Nanobody Edits Against a Bacterial MPN Domain: Worked Problems

The target is an MPN domain-containing protein from Bacillota, possibly one domain of a longer chain. The MPN fold is shared by a family that includes metal-dependent proteases.

Target sequence: MASGTTCGAPCSPRAAEPVRPYGRGGPDVSAQRRLVIGRRLLQQVLEHCLEEKPLEACGILAGKQGVVTSAFATDNARRSTVLYEVDPEQQGEALRRIAERGEELLGIYHSHPKAPAVPSQSDIAQAVHYPDAIRLIVSLDGPTEVGAFRIADGRVEEVPLQVLERLGGDFCDLRGWRG

The site combines a helical stretch (Arg39, Leu42, Gln43, Leu46, Glu47, Leu50, Glu51, Glu52), strand residues (Glu145, Val146, Gly147, Phe149, Glu158, Leu161, Val163) and loop residues (Lys53, Pro54, Ala117, Val118, Leu140, Pro143, Thr144). Greasy leucines and valines therefore sit among charged side chains.

The binder is a nanobody, numbered sequentially along the chain shown.

Starting binder: QVQLVESGGGLVQPGGSLRLSCAASGSNFEYRSMGWYRQAPGKQRELVAHITSGGKANYADSVKGRFTISRDNAKNTVYLQMNSLKPEDTAVYYCNEEFRIWTPSGSYLGSFYGSWGQGTQVTVSS

Every structure and binding effect described here is computed, not measured. In the starting model, CDR3 makes the interface. The binder's Phe99, Ile101, Pro104, Leu109, Phe112 and Tyr113 rest against the target, Trp102 pairs backbone to backbone with the target's Val146, and Ser105 hydrogen-bonds to its Glu158. Each design below edits the baseline, meaning the best design so far.

Design 1. Problem: Trp102 sits in CDR3. Estimate whether Trp102Met improves, impairs, or maintains binding. Solution: Likely maintains; the predicted ranking is about the same, and the baseline stays. Met102 keeps the backbone-to-backbone hydrogen bond with the target's Val146, and the binder's Phe99 now also reaches Leu50. Since the main contact here runs through the backbone, the side chain probably matters less.

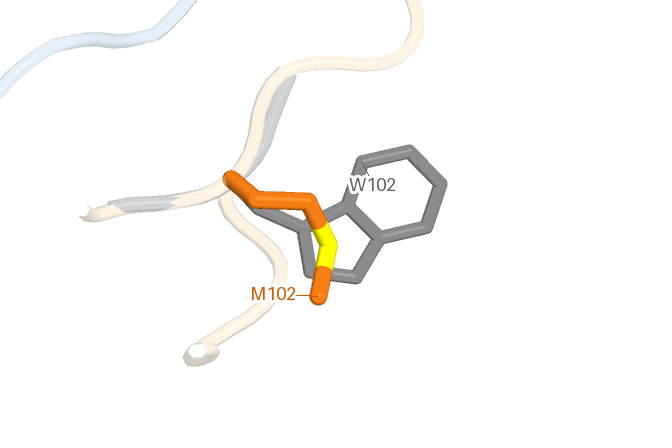
Close-up of Trp102Met, old side chain gray and new one orange; no target residue, which would be blue, is close enough to be drawn. Throughout, dashed lines are the polar contacts of just the one model drawn; the discussion ignores those that don't recur across predictions.

Design 2. Problem: Two neighbors in CDR3 change at once. Would Ser111Tyr/Phe112Leu make the binder better? Solution: Probably not; it looks far worse in the prediction, and the baseline stays. Ser111 only grazed the target's Arg39, while Phe112 lay against Arg39, Leu42, Gln43 and Leu46. The variant has no trustworthy placement, so its new contacts cannot be read. Losing the aromatic ring may hurt, but the pair does not show which edit is to blame.

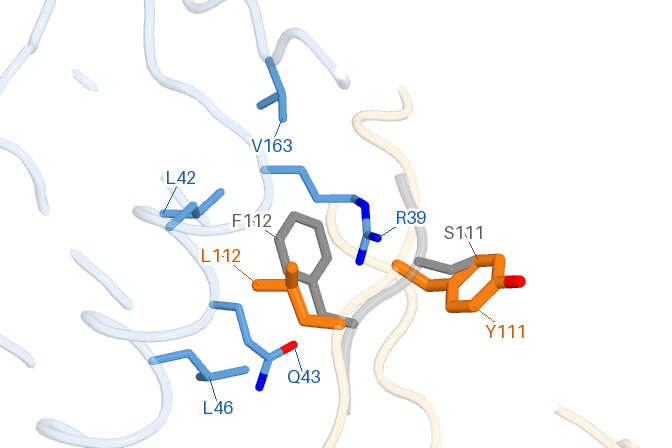
Close-up of Ser111Tyr/Phe112Leu with target residues Arg39, Leu42, Gln43, Leu46 and Val163.

Design 3. Problem: Both edits fall late in CDR3. True or false: Tyr108Trp/Leu109Ile would cost the binder some of its binding to the target. Solution: False; binding is predicted to be retained at about the same level, and the baseline stays. Position 108 makes no lasting contact before or after. Leu109 rested on the target's Leu161 and Val163; Ile109 touches them only lightly, along with Val146. Ser105 loses its bond to Glu158, but Gln1 gains a backbone hydrogen bond to Glu47, and Phe99 and Trp102 reach Leu50 and Pro143. These gains may offset the losses.

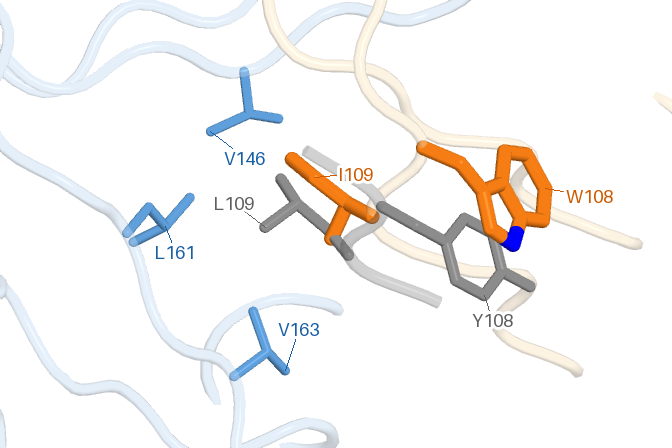
Close-up of Tyr108Trp/Leu109Ile with target residues Val146, Leu161 and Val163.

Design 4. Problem: Leu109 is edited alone. I was wondering whether you might tell me if the Leu109Asp change makes this binder a weaker binder of the target. Solution: Yes, a much weaker binder, by prediction; the baseline stays. Leu109 rested on the target's Leu161 and Val163, and with aspartate the model no longer places the binder reliably. A negative charge probably suits that greasy patch badly.

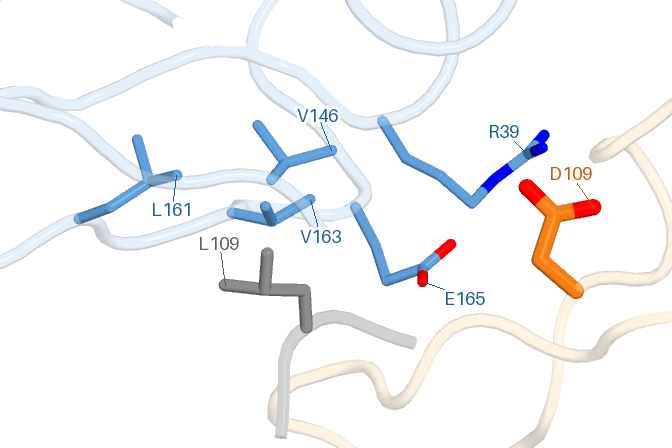
Close-up of Leu109Asp, the variant laid onto the earlier design's pose, with target residues Arg39, Val146, Leu161, Val163 and Glu165.

Design 5. Problem: One edit is at the end of CDR3 and the other two residues on. Does the Tyr113Leu/Ser115Arg variant enhance binding of the binder to the target? Solution: No, binding is predicted to be essentially unaltered, and the baseline stays. Leu113 gives up the tyrosine's side-chain contact with the target's Gln43 but keeps the backbone hydrogen bond to it. Position 115 touches nothing lasting in either model. Elsewhere, Asn28's side chain gains hydrogen bonds to the backbone of Leu140 and Gly142, and Tyr31 meets Gly142, which may compensate.

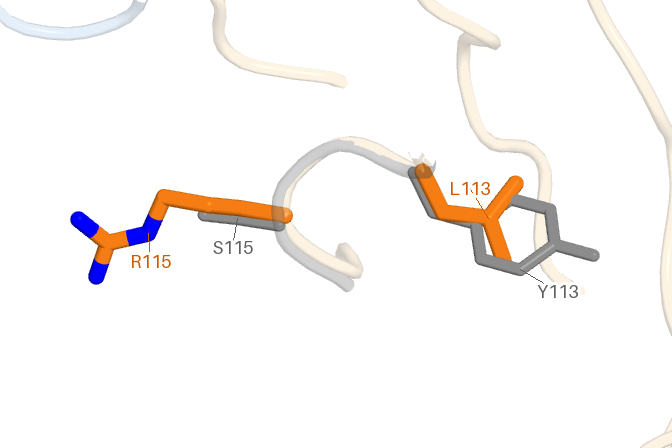
Close-up of Tyr113Leu/Ser115Arg, the old binder laid onto the new pose; no target residue is close enough to be drawn.

Design 6. Problem: Glu30 is in CDR1 and Ile101 in CDR3. Estimate whether Glu30Arg/Ile101Val improves, impairs, or maintains binding. Solution: Likely improves; the variant is predicted to be better and becomes the baseline. Val101 keeps contact with the target's Thr144, Glu145 and Val146 but gives up Leu46. Residue 30 makes no lasting contact either way. The contacts alone do not explain the gain. Trading a negative for a positive charge may suit a site rich in glutamates, but the two edits are not separated.

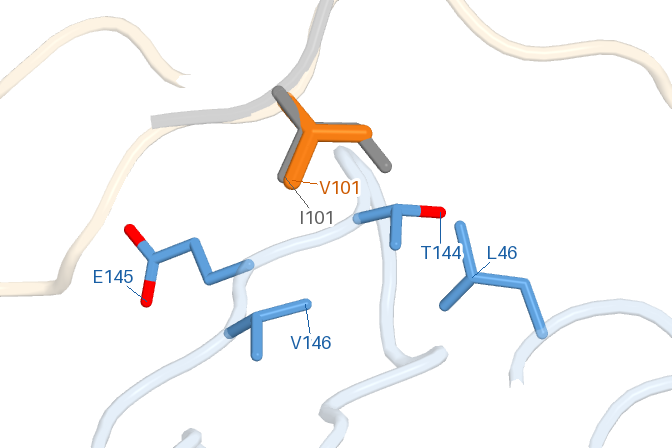
Close-up of Ile101Val with target residues Leu46, Thr144, Glu145 and Val146.

Design 7. Problem: Gly54 lies in CDR2. Would Gly54Arg make the binder better? Solution: Probably not; it looks unchanged in the prediction, and the baseline stays. Neither glycine nor arginine holds any lasting contact with the target, which fits the flat result.

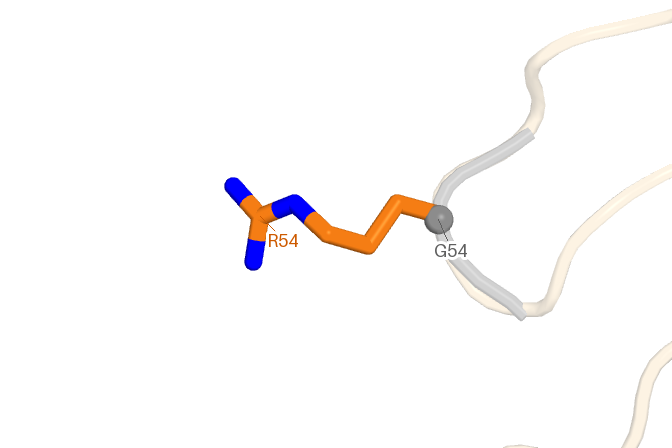
Close-up of Gly54Arg, the old binder laid onto the new pose; no target residue is close enough to be drawn.

Design 8. Problem: Both edits are assigned to CDR3. True or false: Thr103Leu/Ser115Arg would cost the binder some of its binding to the target. Solution: True, much binding is predicted to be lost, and the baseline stays. Residue 103 makes only light contact before and after. Arg115 lands near the target's Arg40, and two positive charges probably repel. The binder also settles differently: Phe99, Val101 and Pro104 lose contacts with Thr144, Glu145 and Val118, while Asn28's side chain gains hydrogen bonds to the backbone of Leu50, Glu51 and Lys53. The edits cannot be judged separately.

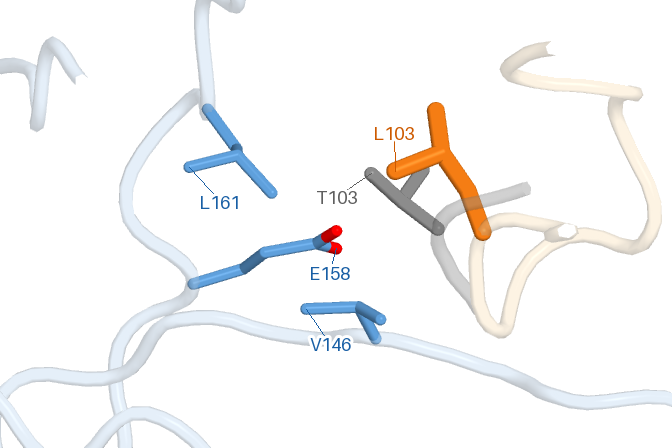
Close-up of Thr103Leu with target residues Val146, Glu158 and Leu161.

Design 9. Problem: Ser33 is in CDR1 and Tyr113 in CDR3. I was wondering whether you might tell me if the Ser33Asn/Tyr113Asn change makes this binder a weaker binder of the target. Solution: Not weaker; stronger, in fact, by prediction, and this becomes the baseline. Asn113 keeps the backbone hydrogen bond to the target's Gln43 but loses the tyrosine's side-chain contact. Residue 33 has no lasting target contact before or after. The contacts do not account for the gain, nor say which edit brings it.

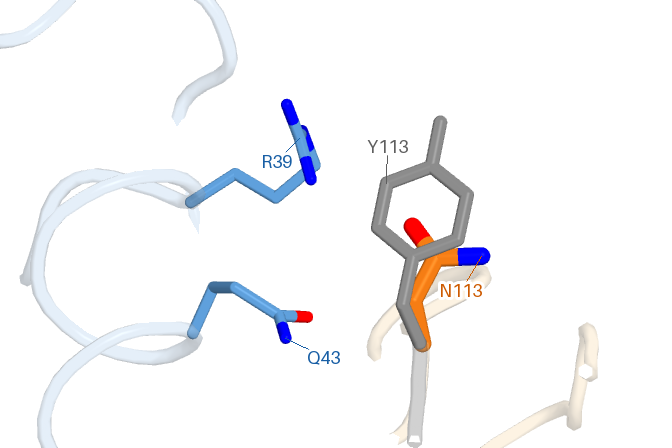
Close-up of Tyr113Asn with target residues Arg39 and Gln43.

Design 10. Problem: Position 113 is edited again, now alone. Does the Asn113Ser variant enhance binding of the binder to the target? Solution: No, it is predicted to reduce binding greatly, and the baseline, with Asn113, stays. Ser113 still makes the backbone hydrogen bond to the target's Gln43, so the recorded contact is the same and does not explain the drop.

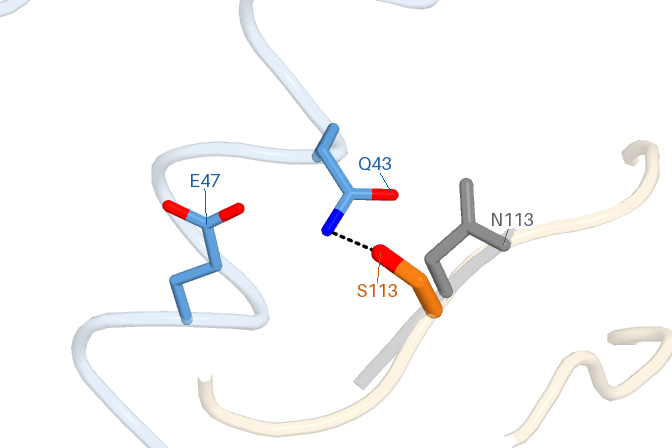
Close-up of Asn113Ser with target residues Gln43 and Glu47.

Design 11. Problem: The same position returns to its original residue. Estimate whether Asn113Tyr improves, impairs, or maintains binding. Solution: Likely improves; it is predicted to be better and becomes the baseline. Tyr113 now only brushes the target's Gln43, but the binder resettles. Gln1 gains a backbone hydrogen bond to Glu51, and Asn28's side chain bonds to the backbone of Leu50 and Glu51; Phe99, Val101 and Pro104 give up Thr144, Glu145 and Ala117. The new bonds may outweigh those losses. This baseline differs from the one after design 6 only by Ser33Asn, so that edit looks favorable on its own, though it touches nothing directly.

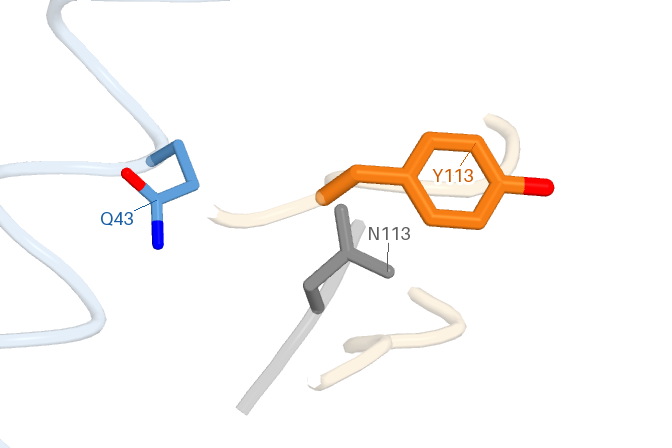
Close-up of Asn113Tyr with target residue Gln43.

Design 12. Problem: Arg32 is in CDR1. Would Arg32Lys make the binder better? Solution: Probably not; it looks far worse in the prediction, and the baseline stays. Arg32 forms a salt bridge with the target's Glu47 and lies against Leu50; Lys32 holds neither contact. The binder moves back, losing the Gln1 and Asn28 bonds to Leu50 and Glu51 while Phe99, Val101 and Pro104 regain Thr144, Glu145 and Ala117. Positive charge alone is evidently not enough in this model.

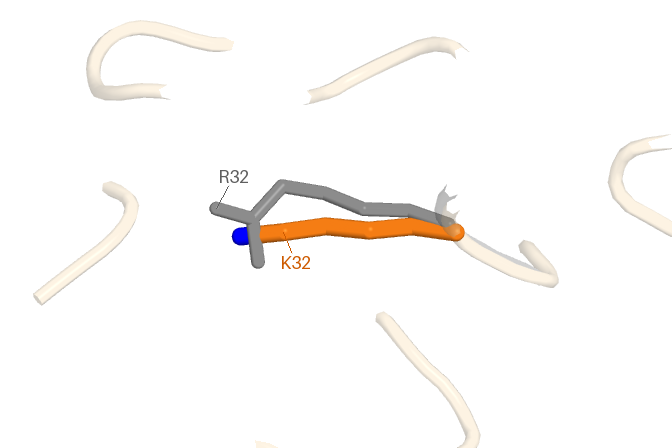
Close-up of Arg32Lys, the old binder laid onto the new pose; no target residue is close enough to be drawn.

Design 13. Problem: Ser115 is edited alone. True or false: Ser115Arg would cost the binder some of its binding to the target. Solution: True, much binding is predicted to be lost, and the baseline stays. Ser115 had no lasting contact; Arg115 lies against the target's Leu50 and Glu51. The binder shifts, and Gln1 and Asn28 lose their hydrogen bonds to those same two residues. The bulky arginine probably competes for that space.

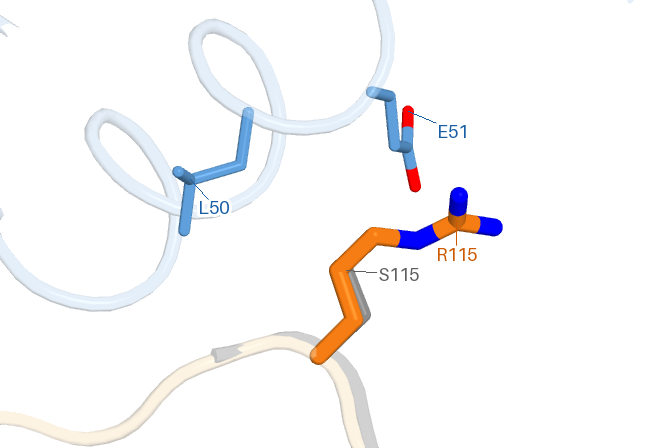
Close-up of Ser115Arg, the old binder laid onto the new pose, with target residues Leu50 and Glu51.

Design 14. Problem: One edit is in CDR1 and one in CDR3. I was wondering whether you might tell me if the Arg32Val/Phe99Arg change makes this binder a weaker binder of the target. Solution: Yes, a much weaker binder, by prediction; the baseline stays. Uncharged Val32 cannot form the salt bridge with the target's Glu47 and makes no lasting contact. Phe99 sat against Leu46 and Leu50; Arg99 meets Leu50 and Thr144 instead. The binder shifts, and Asn28 and Tyr31 lose contacts too. The two edits' shares remain unknown.

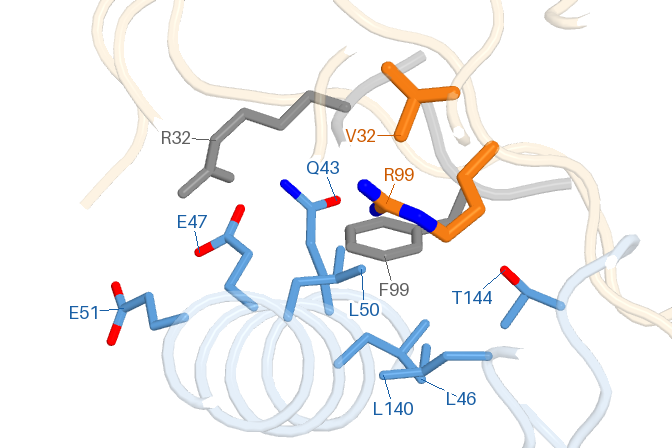
Close-up of Arg32Val/Phe99Arg with target residues Gln43, Leu46, Glu47, Leu50, Glu51, Leu140 and Thr144.

Design 15. Problem: Phe112, in CDR3, is edited alone. Does the Phe112Tyr variant enhance binding of the binder to the target? Solution: No, it is predicted to reduce binding greatly, and the baseline stays. Phe112 covers the target's Arg39, Leu42, Gln43, Leu46 and Val163; Tyr112 keeps only Arg39 and Gln43. The added hydroxyl is polar and probably fits poorly among the greasy residues. Tyr31 and Arg32 also leave Leu50, and Leu109 loses its backbone hydrogen bond to Arg39.

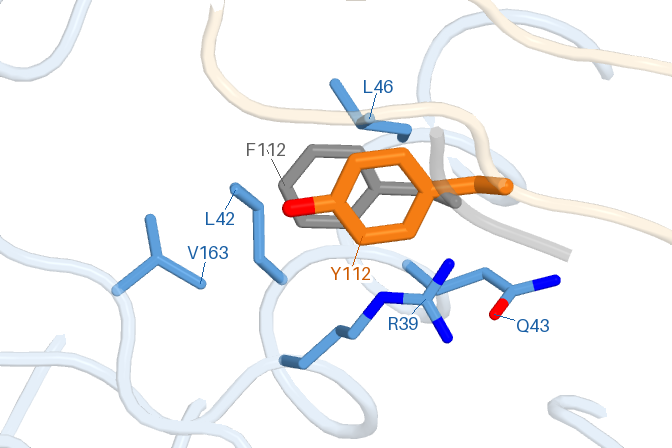
Close-up of Phe112Tyr with target residues Arg39, Leu42, Gln43, Leu46 and Val163.

Design 16. Problem: CDR1 and CDR3 change together. Estimate whether Arg32Lys/Leu109Ile improves, impairs, or maintains binding. Solution: Likely impairs, and by a wide predicted margin; the baseline stays. Lys32 again loses the salt bridge with the target's Glu47. Residue 109 trades its backbone hydrogen bond to Arg39 for contact with Val146, Leu161 and Val163, as the binder shifts. Arg32Lys alone already looks far worse, so Leu109Ile cannot be blamed from this pair.

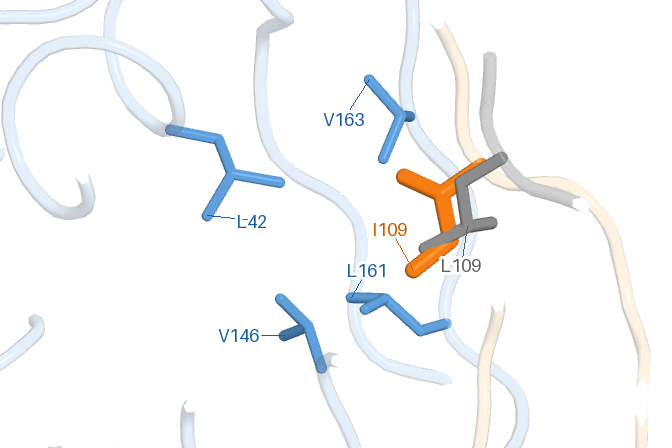
Close-up of Leu109Ile with target residues Leu42, Val146, Leu161 and Val163.

Design 17. Problem: Tyr31 is in CDR1 and Phe112 in CDR3. Would Tyr31Asn/Phe112Ile make the binder better? Solution: Probably not; it looks far worse in the prediction, and the baseline stays. Asn31 keeps the target's Lys53 but loses Leu50. Ile112 keeps Arg39, Leu42 and Gln43 but loses Leu46 and Val163, perhaps because it lacks the broad ring. Hydrogen bonds from Gln1 and Asn28 also disappear. The pair does not divide the blame.

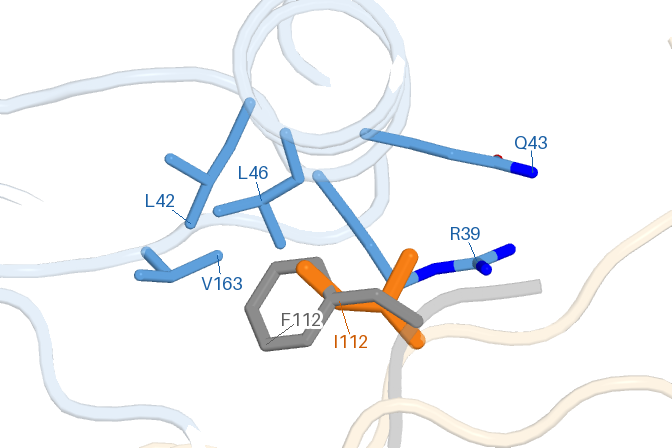
Close-up of Phe112Ile with target residues Arg39, Leu42, Gln43, Leu46 and Val163.

Design 18. Problem: Two prolines enter CDR3. True or false: Ser105Pro/Leu109Pro would cost the binder some of its binding to the target. Solution: True, much binding is predicted to be lost, and the baseline stays. Ser105 grazed the target's Glu158, and Leu109 made a backbone hydrogen bond to Arg39. The variant has no dependable placement, so the contacts cannot say how it fails or which proline matters more.

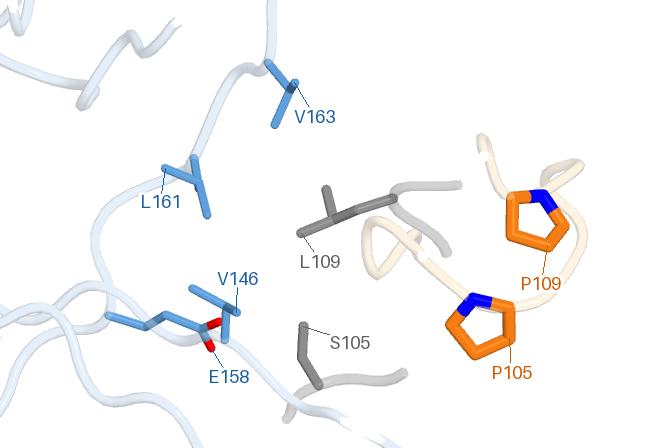
Close-up of Ser105Pro/Leu109Pro, the variant laid onto the earlier design's pose, with target residues Val146, Glu158, Leu161 and Val163.

The best design overall is the one from design 11. It carries Glu30Arg, Ser33Asn and Ile101Val, and is predicted to be far better than the starting binder.

Final binder: QVQLVESGGGLVQPGGSLRLSCAASGSNFRYRNMGWYRQAPGKQRELVAHITSGGKANYADSVKGRFTISRDNAKNTVYLQMNSLKPEDTAVYYCNEEFRVWTPSGSYLGSFYGSWGQGTQVTVSS

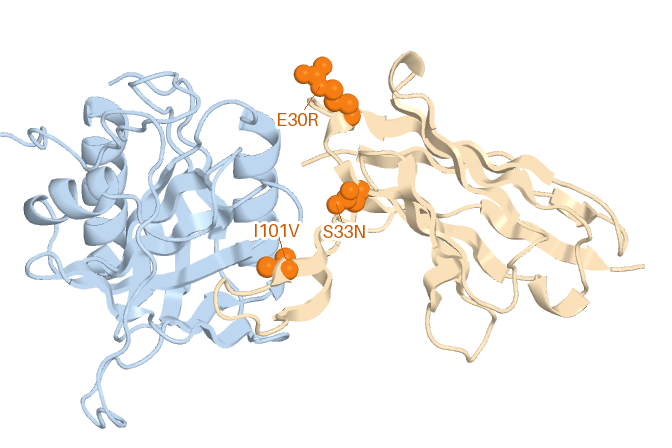
The whole final complex, target pale blue and binder pale orange, with the side chains that differ from the start as orange spheres.

What does this target want from a binder? The predictions favor a large, nonpolar aromatic at 112, set against the target's Leu42, Leu46 and Val163. Tyrosine fails there alone, and leucine and isoleucine fail in pairs. They favor arginine at 32, bridging to Glu47 and lying on Leu50; lysine is no substitute. Phe99 belongs on Leu46 and Leu50, though its only replacement was tested alongside another edit.

At 109, avoid aspartate; proline is suspect but was tested only in a pair, while isoleucine was tolerated in one. At 101, valine is a good choice, its credit shared with Arg30. Asparagine at 33 looks helpful for reasons the contacts do not show. At 113, tyrosine ranks above asparagine, and asparagine above serine, in the later designs. Trp102 works largely through its backbone, and methionine did as well in the starting binder.

Keep position 115 small. Arginine there was harmless in one early pair but costly alone in the final setting, where the hydrogen bonds from Gln1 and Asn28 to the 50s stretch seem worth protecting. Position 54 makes no contact, and its one edit changed little.